Scientist: The target is a clostridial 4Fe-4S ferredoxin: MVPPKKNFKWSYLIEASKCKNCATCWLECRDDAIYVEDNANYAIDQDKCQRCARCYNACPVEAIQRVPFEAAS

The starting nanobody is: QVQLQESGGGLVQAGGSLRLSCAASGRISDNGYIGWFRQAPGKEREFVTAIRVRNDKTNYADSVKGRFTISRDNAKNTAYLQMNSLKPEDTAVYYCAGDDGDYDGDYYYRAYWGQGTQVTVSS

Numbering sequentially along each chain, where do they meet?

Colleague: The nanobody covers target Ala23, Trp26, Leu27 and Glu28 in and beside a helix, the following loop through Asp32, and strand residues Ala40 and Tyr42. All structures and effects here come from computation, not experiment.

Scientist: Binder Asn31, in CDR1, rests against target Arg30. Is the Asn31Tyr variant predicted to bind more strongly?

Colleague: Yes, it appears to, and it becomes the parent, the design we build on. Tyrosine also lies against Arg30, perhaps offering that long side chain a broader surface.

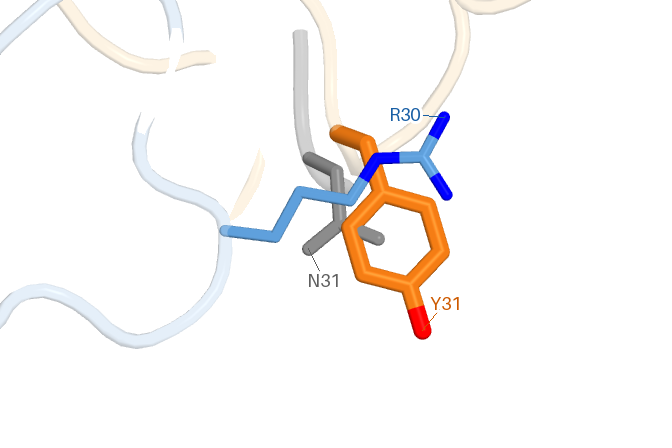
Asn31Tyr beside target Arg30, with the old side chain gray, the new one orange and the target blue. In every panel, a dashed line is a polar contact in that particular model; the text goes by what most predictions agree on, which may be fewer bonds.

Scientist: Ala50, in CDR2, grazes target Trp26 and Leu27. What happens to binding if we go with Ala50Gly?

Colleague: Predicted binding gets much weaker, so alanine stays. No reliable pose emerges. Losing the methyl may leave a gap beside those hydrophobic residues or loosen the binder's backbone.

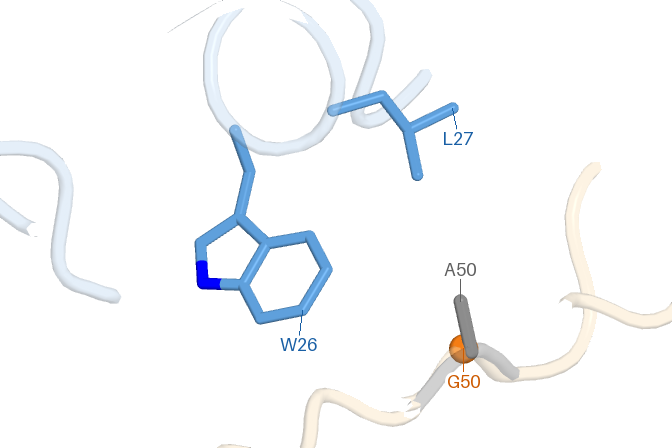
Ala50Gly laid onto the parent's pose, with target Trp26 and Leu27.

Scientist: Binder Arg54, in CDR2, hydrogen-bonds to the backbone of target Arg30. Might Arg54Ile be expected to bind more poorly?

Colleague: Yes, poorer binding is expected, and we keep arginine. The variant's placement is uncertain, but a hydrophobic side chain may be ill suited to this charged target loop.

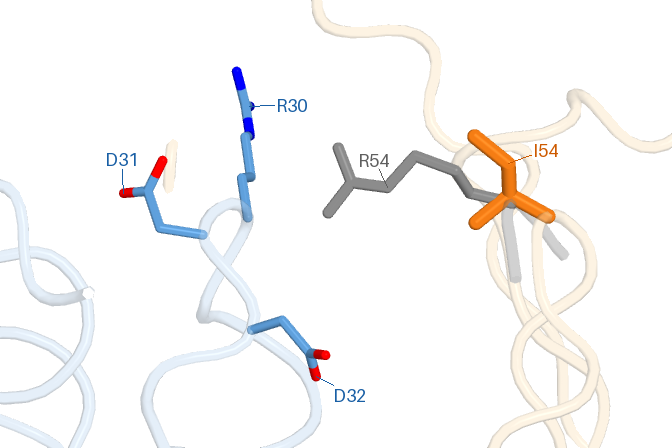
Arg54Ile with target Arg30, Asp31 and Asp32.

Scientist: Tyr33 in CDR1 contacts target Leu27, while Lys57 in CDR2 sits near target Lys48. Is Tyr33Trp/Lys57Asn predicted to bind more strongly?

Colleague: Yes, and both replacements carry forward. Trp33 still covers Leu27, and Asn57 brushes target Trp26 and Asp32, though binder Tyr103 stops packing against target Arg54. A larger ring or relief of repulsion between the lysines could explain the gain; this round cannot separate them.

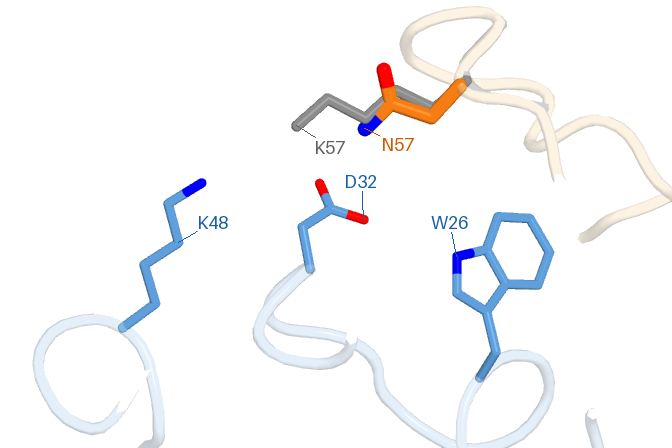
Lys57Asn with target Trp26, Asp32 and Lys48.

Scientist: With Trp33 now against target Leu27, what happens if we go with Trp33His?

Colleague: Modelled binding gets far weaker, so tryptophan remains. Histidine touches target Trp26 and Leu27, binder Arg52 shifts its packing from target Trp26 to Asp32, and binder Tyr103 and Tyr107 reach target Glu28 and Leu27, respectively. Despite the added contacts, the smaller, more polar ring probably shields the leucine less well.

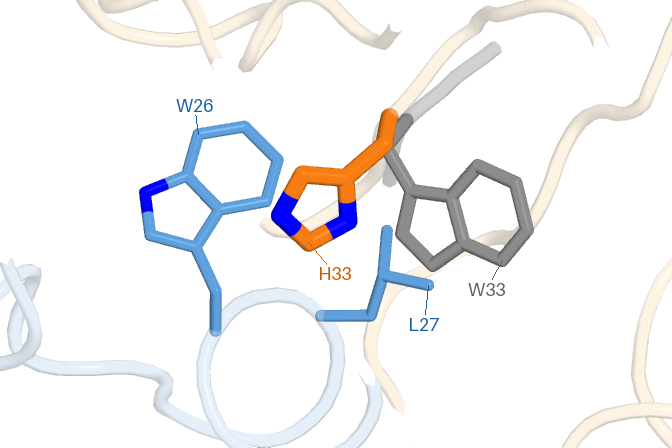
Trp33His with target Trp26 and Leu27.

Scientist: In CDR2, Arg52 hydrogen-bonds to the backbone of target Trp26, Leu27 and Cys29, lies against Trp26 and forms a salt bridge with Asp32. Binder Asn57 skims Trp26 and Asp32. Might Arg52Lys/Asn57Ala be expected to bind more poorly?

Colleague: No; predicted binding is similar, and the parent stands. Lysine bonds to the Trp26 and Cys29 backbone and contacts Trp26 and Leu27, without the salt bridge. Ala57 grazes Trp26. Binder Phe47 gains contact with target Cys22, while binder Arg54 loses its bond to target Arg30. Another long, positive side chain seems able to do much of arginine's job.

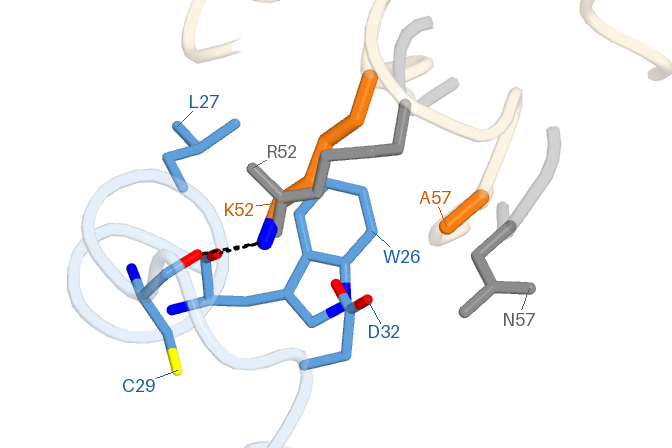
Arg52Lys/Asn57Ala with target Trp26, Leu27, Cys29 and Asp32.

Scientist: Asn59, in CDR2, sits against target Trp26 and hydrogen-bonds to Tyr42. Is Asn59Asp predicted to bind more strongly?

Colleague: No, it appears to bind far more weakly, with no dependable pose, and is dropped. Aspartate has nearly the same shape, so the likely cost is burying a charge beside Trp26 or losing the amide's hydrogen-bond donor.

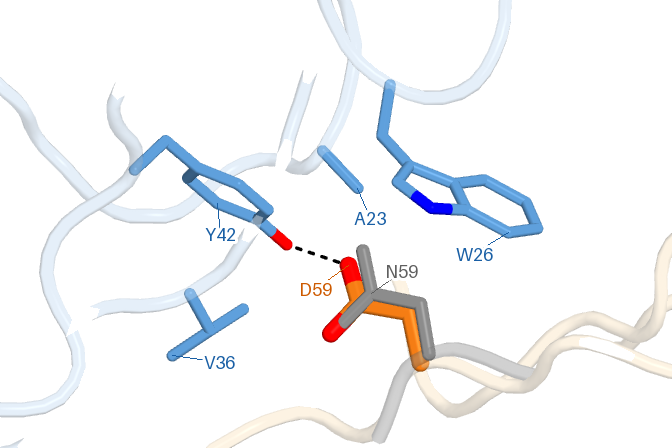
Asn59Asp with target Ala23, Trp26, Val36 and Tyr42.

Scientist: Tyr103, in CDR3, only brushes target Arg30. What happens with Tyr103Leu?

Colleague: Nothing really; predicted binding is roughly unchanged, and tyrosine stays. Leucine touches Arg30 just as lightly, suggesting that the ring contributes little here.

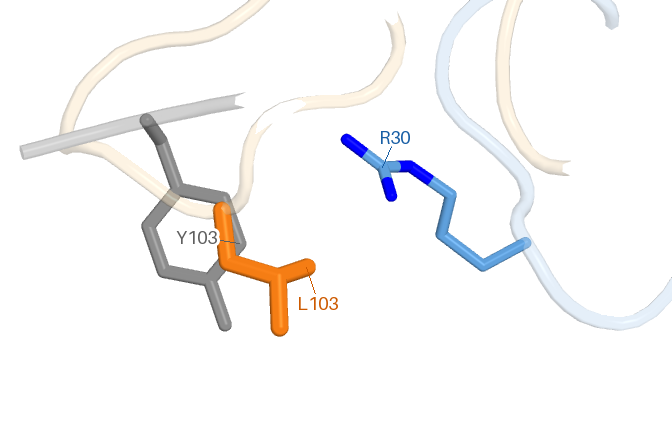
Tyr103Leu with target Arg30.

Scientist: Binder Tyr31 lies against target Arg30. Might Tyr31Val be expected to bind more poorly?

Colleague: No; binding should be similar by prediction, and we retain tyrosine. Valine makes no lasting target contact, so packing against Arg30 does not fully explain tyrosine's earlier advantage over asparagine.

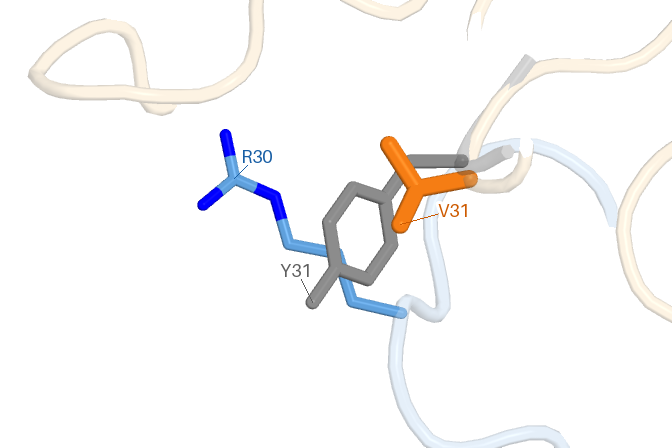
Tyr31Val with target Arg30.

Scientist: Binder Arg52 holds the target backbone, Trp26 and Asp32, while Gly101 in CDR3 grazes target Arg30. Is Arg52Lys/Gly101Asp predicted to bind more strongly?

Colleague: No, it appears comparable, and neither replacement is kept. Lysine again bonds to the backbone of target Trp26 and Cys29 but lacks the salt bridge. Asp101 finds no steady partner, and binder Asp99 now sits near the similarly charged target Glu28. The retained backbone bonds may be enough to preserve the fit.

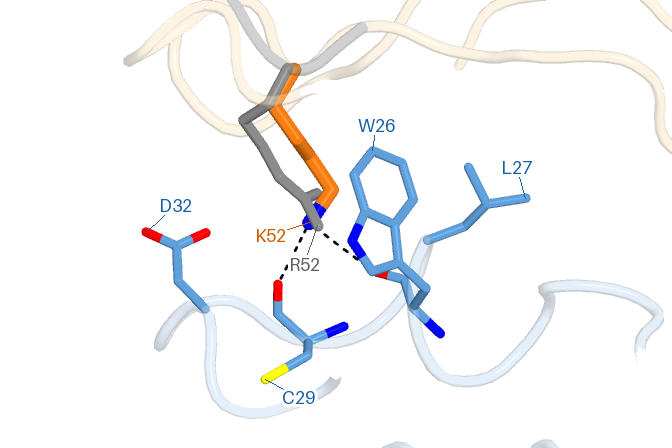
Arg52Lys with target Trp26, Leu27, Cys29 and Asp32.

Scientist: Ile51, in CDR2, scarcely reaches target Trp26. What happens if we go with Ile51Asn?

Colleague: Computed binding is roughly unchanged, so the parent stays. Asn51 has no persistent target contact. Binder Arg52 and Asn57 gain packing against target Asp32 and Trp26, respectively, and the backbone of binder Tyr107 bonds to target Arg54, apparently with little net benefit.

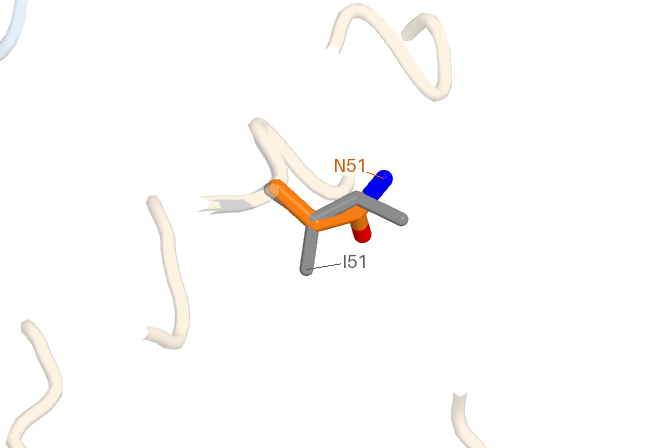
Ile51Asn, with no target residue close enough to draw.

Scientist: Thr58, also in CDR2, lightly touches target Trp26. Might Thr58Val bind more poorly?

Colleague: No; similar binding is expected, and threonine remains. Valine is about the same size and keeps that faint contact, so the hydroxyl seems dispensable.

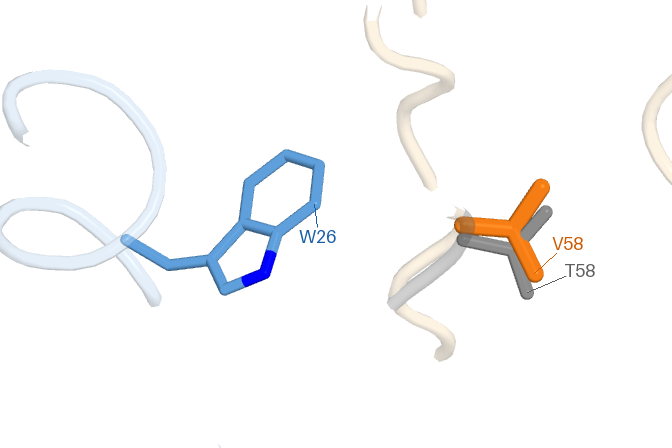
Thr58Val with target Trp26.

Scientist: Tyr109, in CDR3, rests against target Glu28 and bonds to it through its own backbone. Is Tyr109Trp predicted to bind more strongly?

Colleague: No, it appears comparable and is not adopted. Tryptophan holds neither contact steadily, which suggests that the interface depends little on them.

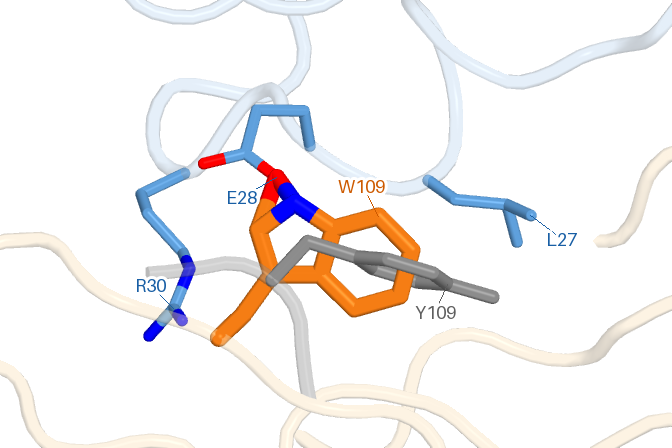
Tyr109Trp with target Leu27, Glu28 and Arg30.

Scientist: Binder Arg52 still bridges the target backbone and Asp32, with binder Asn57 skimming Trp26 and Asp32. What happens with Arg52Lys/Asn57Ser?

Colleague: Predicted binding hardly moves, and the parent stands. Lysine keeps the packing against target Trp26 and the bonds to the Trp26 and Cys29 backbone, while serine grazes Trp26. All the lysine variants lack the Asp32 salt bridge, so it looks optional, though each includes a second replacement.

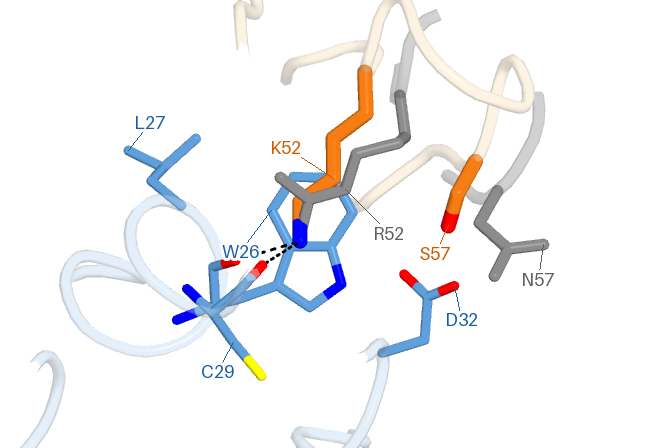
Arg52Lys/Asn57Ser with target Trp26, Leu27, Cys29 and Asp32.

Scientist: In this parent, binder Arg54 bonds to the target Arg30 backbone and pairs with Asp32. Might Arg54Thr be expected to bind more poorly?

Colleague: No; modelled binding is similar, though arginine stays. Threonine has no stable target contact. Isoleucine's penalty may therefore reflect its hydrophobic bulk more than the loss of arginine, although that round had a different parent.

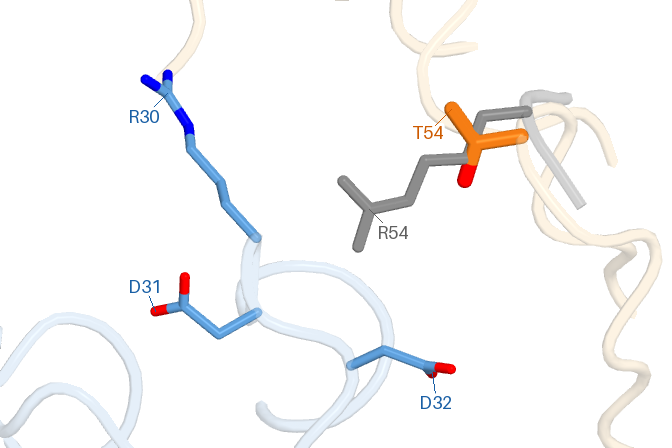
Arg54Thr with target Arg30, Asp31 and Asp32.

Scientist: Binder Gly101 makes only glancing contact with target Arg30. Is Gly101Asn predicted to bind more strongly?

Colleague: Yes, it appears to, and it becomes the parent. Asn101 hydrogen-bonds to the backbone of target Leu27 and Glu28 and to target Arg54, while its own backbone bonds to target Arg30. Binder Tyr107 also settles against target Thr24 and Leu27, and binder Arg110 forms a salt bridge with Glu28. An amide can donate hydrogen bonds to backbone carbonyls, which may explain why aspartate, tried alongside Arg52Lys, brought no such gain.

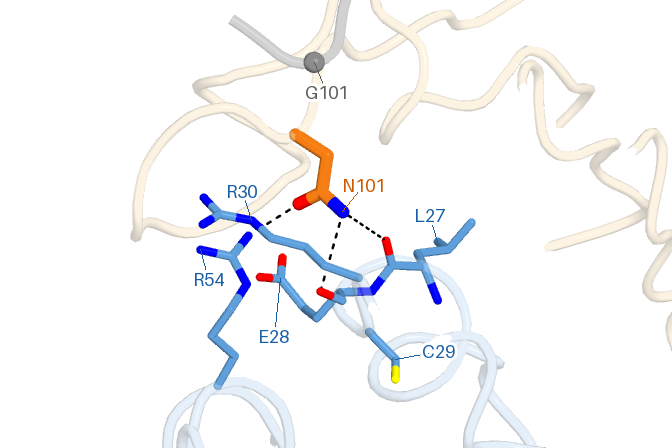
Gly101Asn with target Leu27, Glu28, Cys29, Arg30 and Arg54.

Scientist: Binder Ile51 still just brushes target Trp26. What happens if we go with Ile51Trp?

Colleague: Predicted binding gets much weaker, so isoleucine stays. Tryptophan makes no consistent target contact. Binder Phe47 gains target Cys22, but binder Tyr31, Arg54 and Asn101 lose their respective links to target Arg30, Asp32 and Leu27. Since asparagine is tolerated here, the large ring probably disturbs the neighbouring loops.

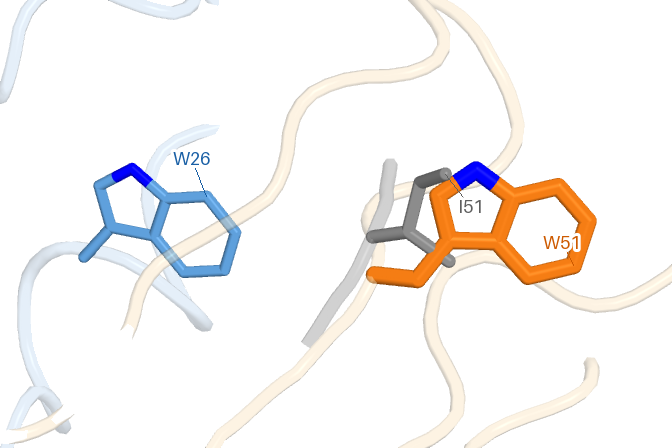
Ile51Trp with target Trp26.

Scientist: Which design comes out best overall?

Colleague: The one carrying Asn31Tyr/Tyr33Trp/Lys57Asn/Gly101Asn. It is predicted to bind far better than the start, with moderate confidence in the modelled interface. Its sequence is: QVQLQESGGGLVQAGGSLRLSCAASGRISDYGWIGWFRQAPGKEREFVTAIRVRNDNTNYADSVKGRFTISRDNAKNTAYLQMNSLKPEDTAVYYCAGDDNDYDGDYYYRAYWGQGTQVTVSS

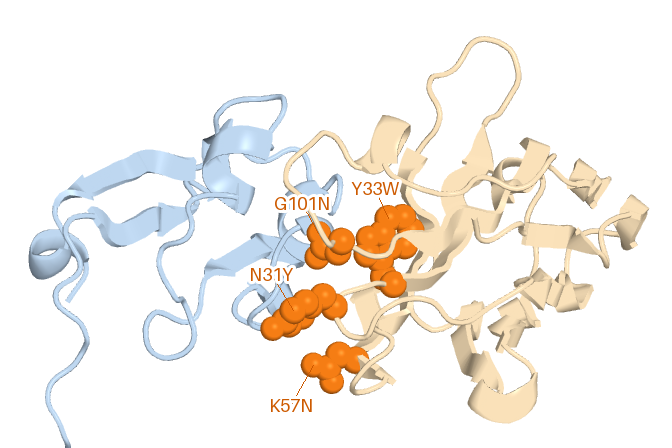
The final complex, with the target pale blue, the binder pale orange and side chains that differ from the start as orange spheres.

Scientist: So what does this target want from a binder?

Colleague: The predictions favor covering target Trp26 and Leu27 with a large aromatic at binder position 33, alanine at 50 and a neutral amide at 59 that also reaches target Tyr42. They favor hydrogen-bond donors for the target backbone from Trp26 to Cys29: arginine or lysine at binder position 52 and asparagine at 101. Tyrosine or valine serves at 31, small neutral residues fit at 57, and positions 58, 103 and 109 tolerate the replacements tried.

They argue against histidine at 33, glycine at 50, tryptophan at 51, isoleucine at 54 and aspartate at 59.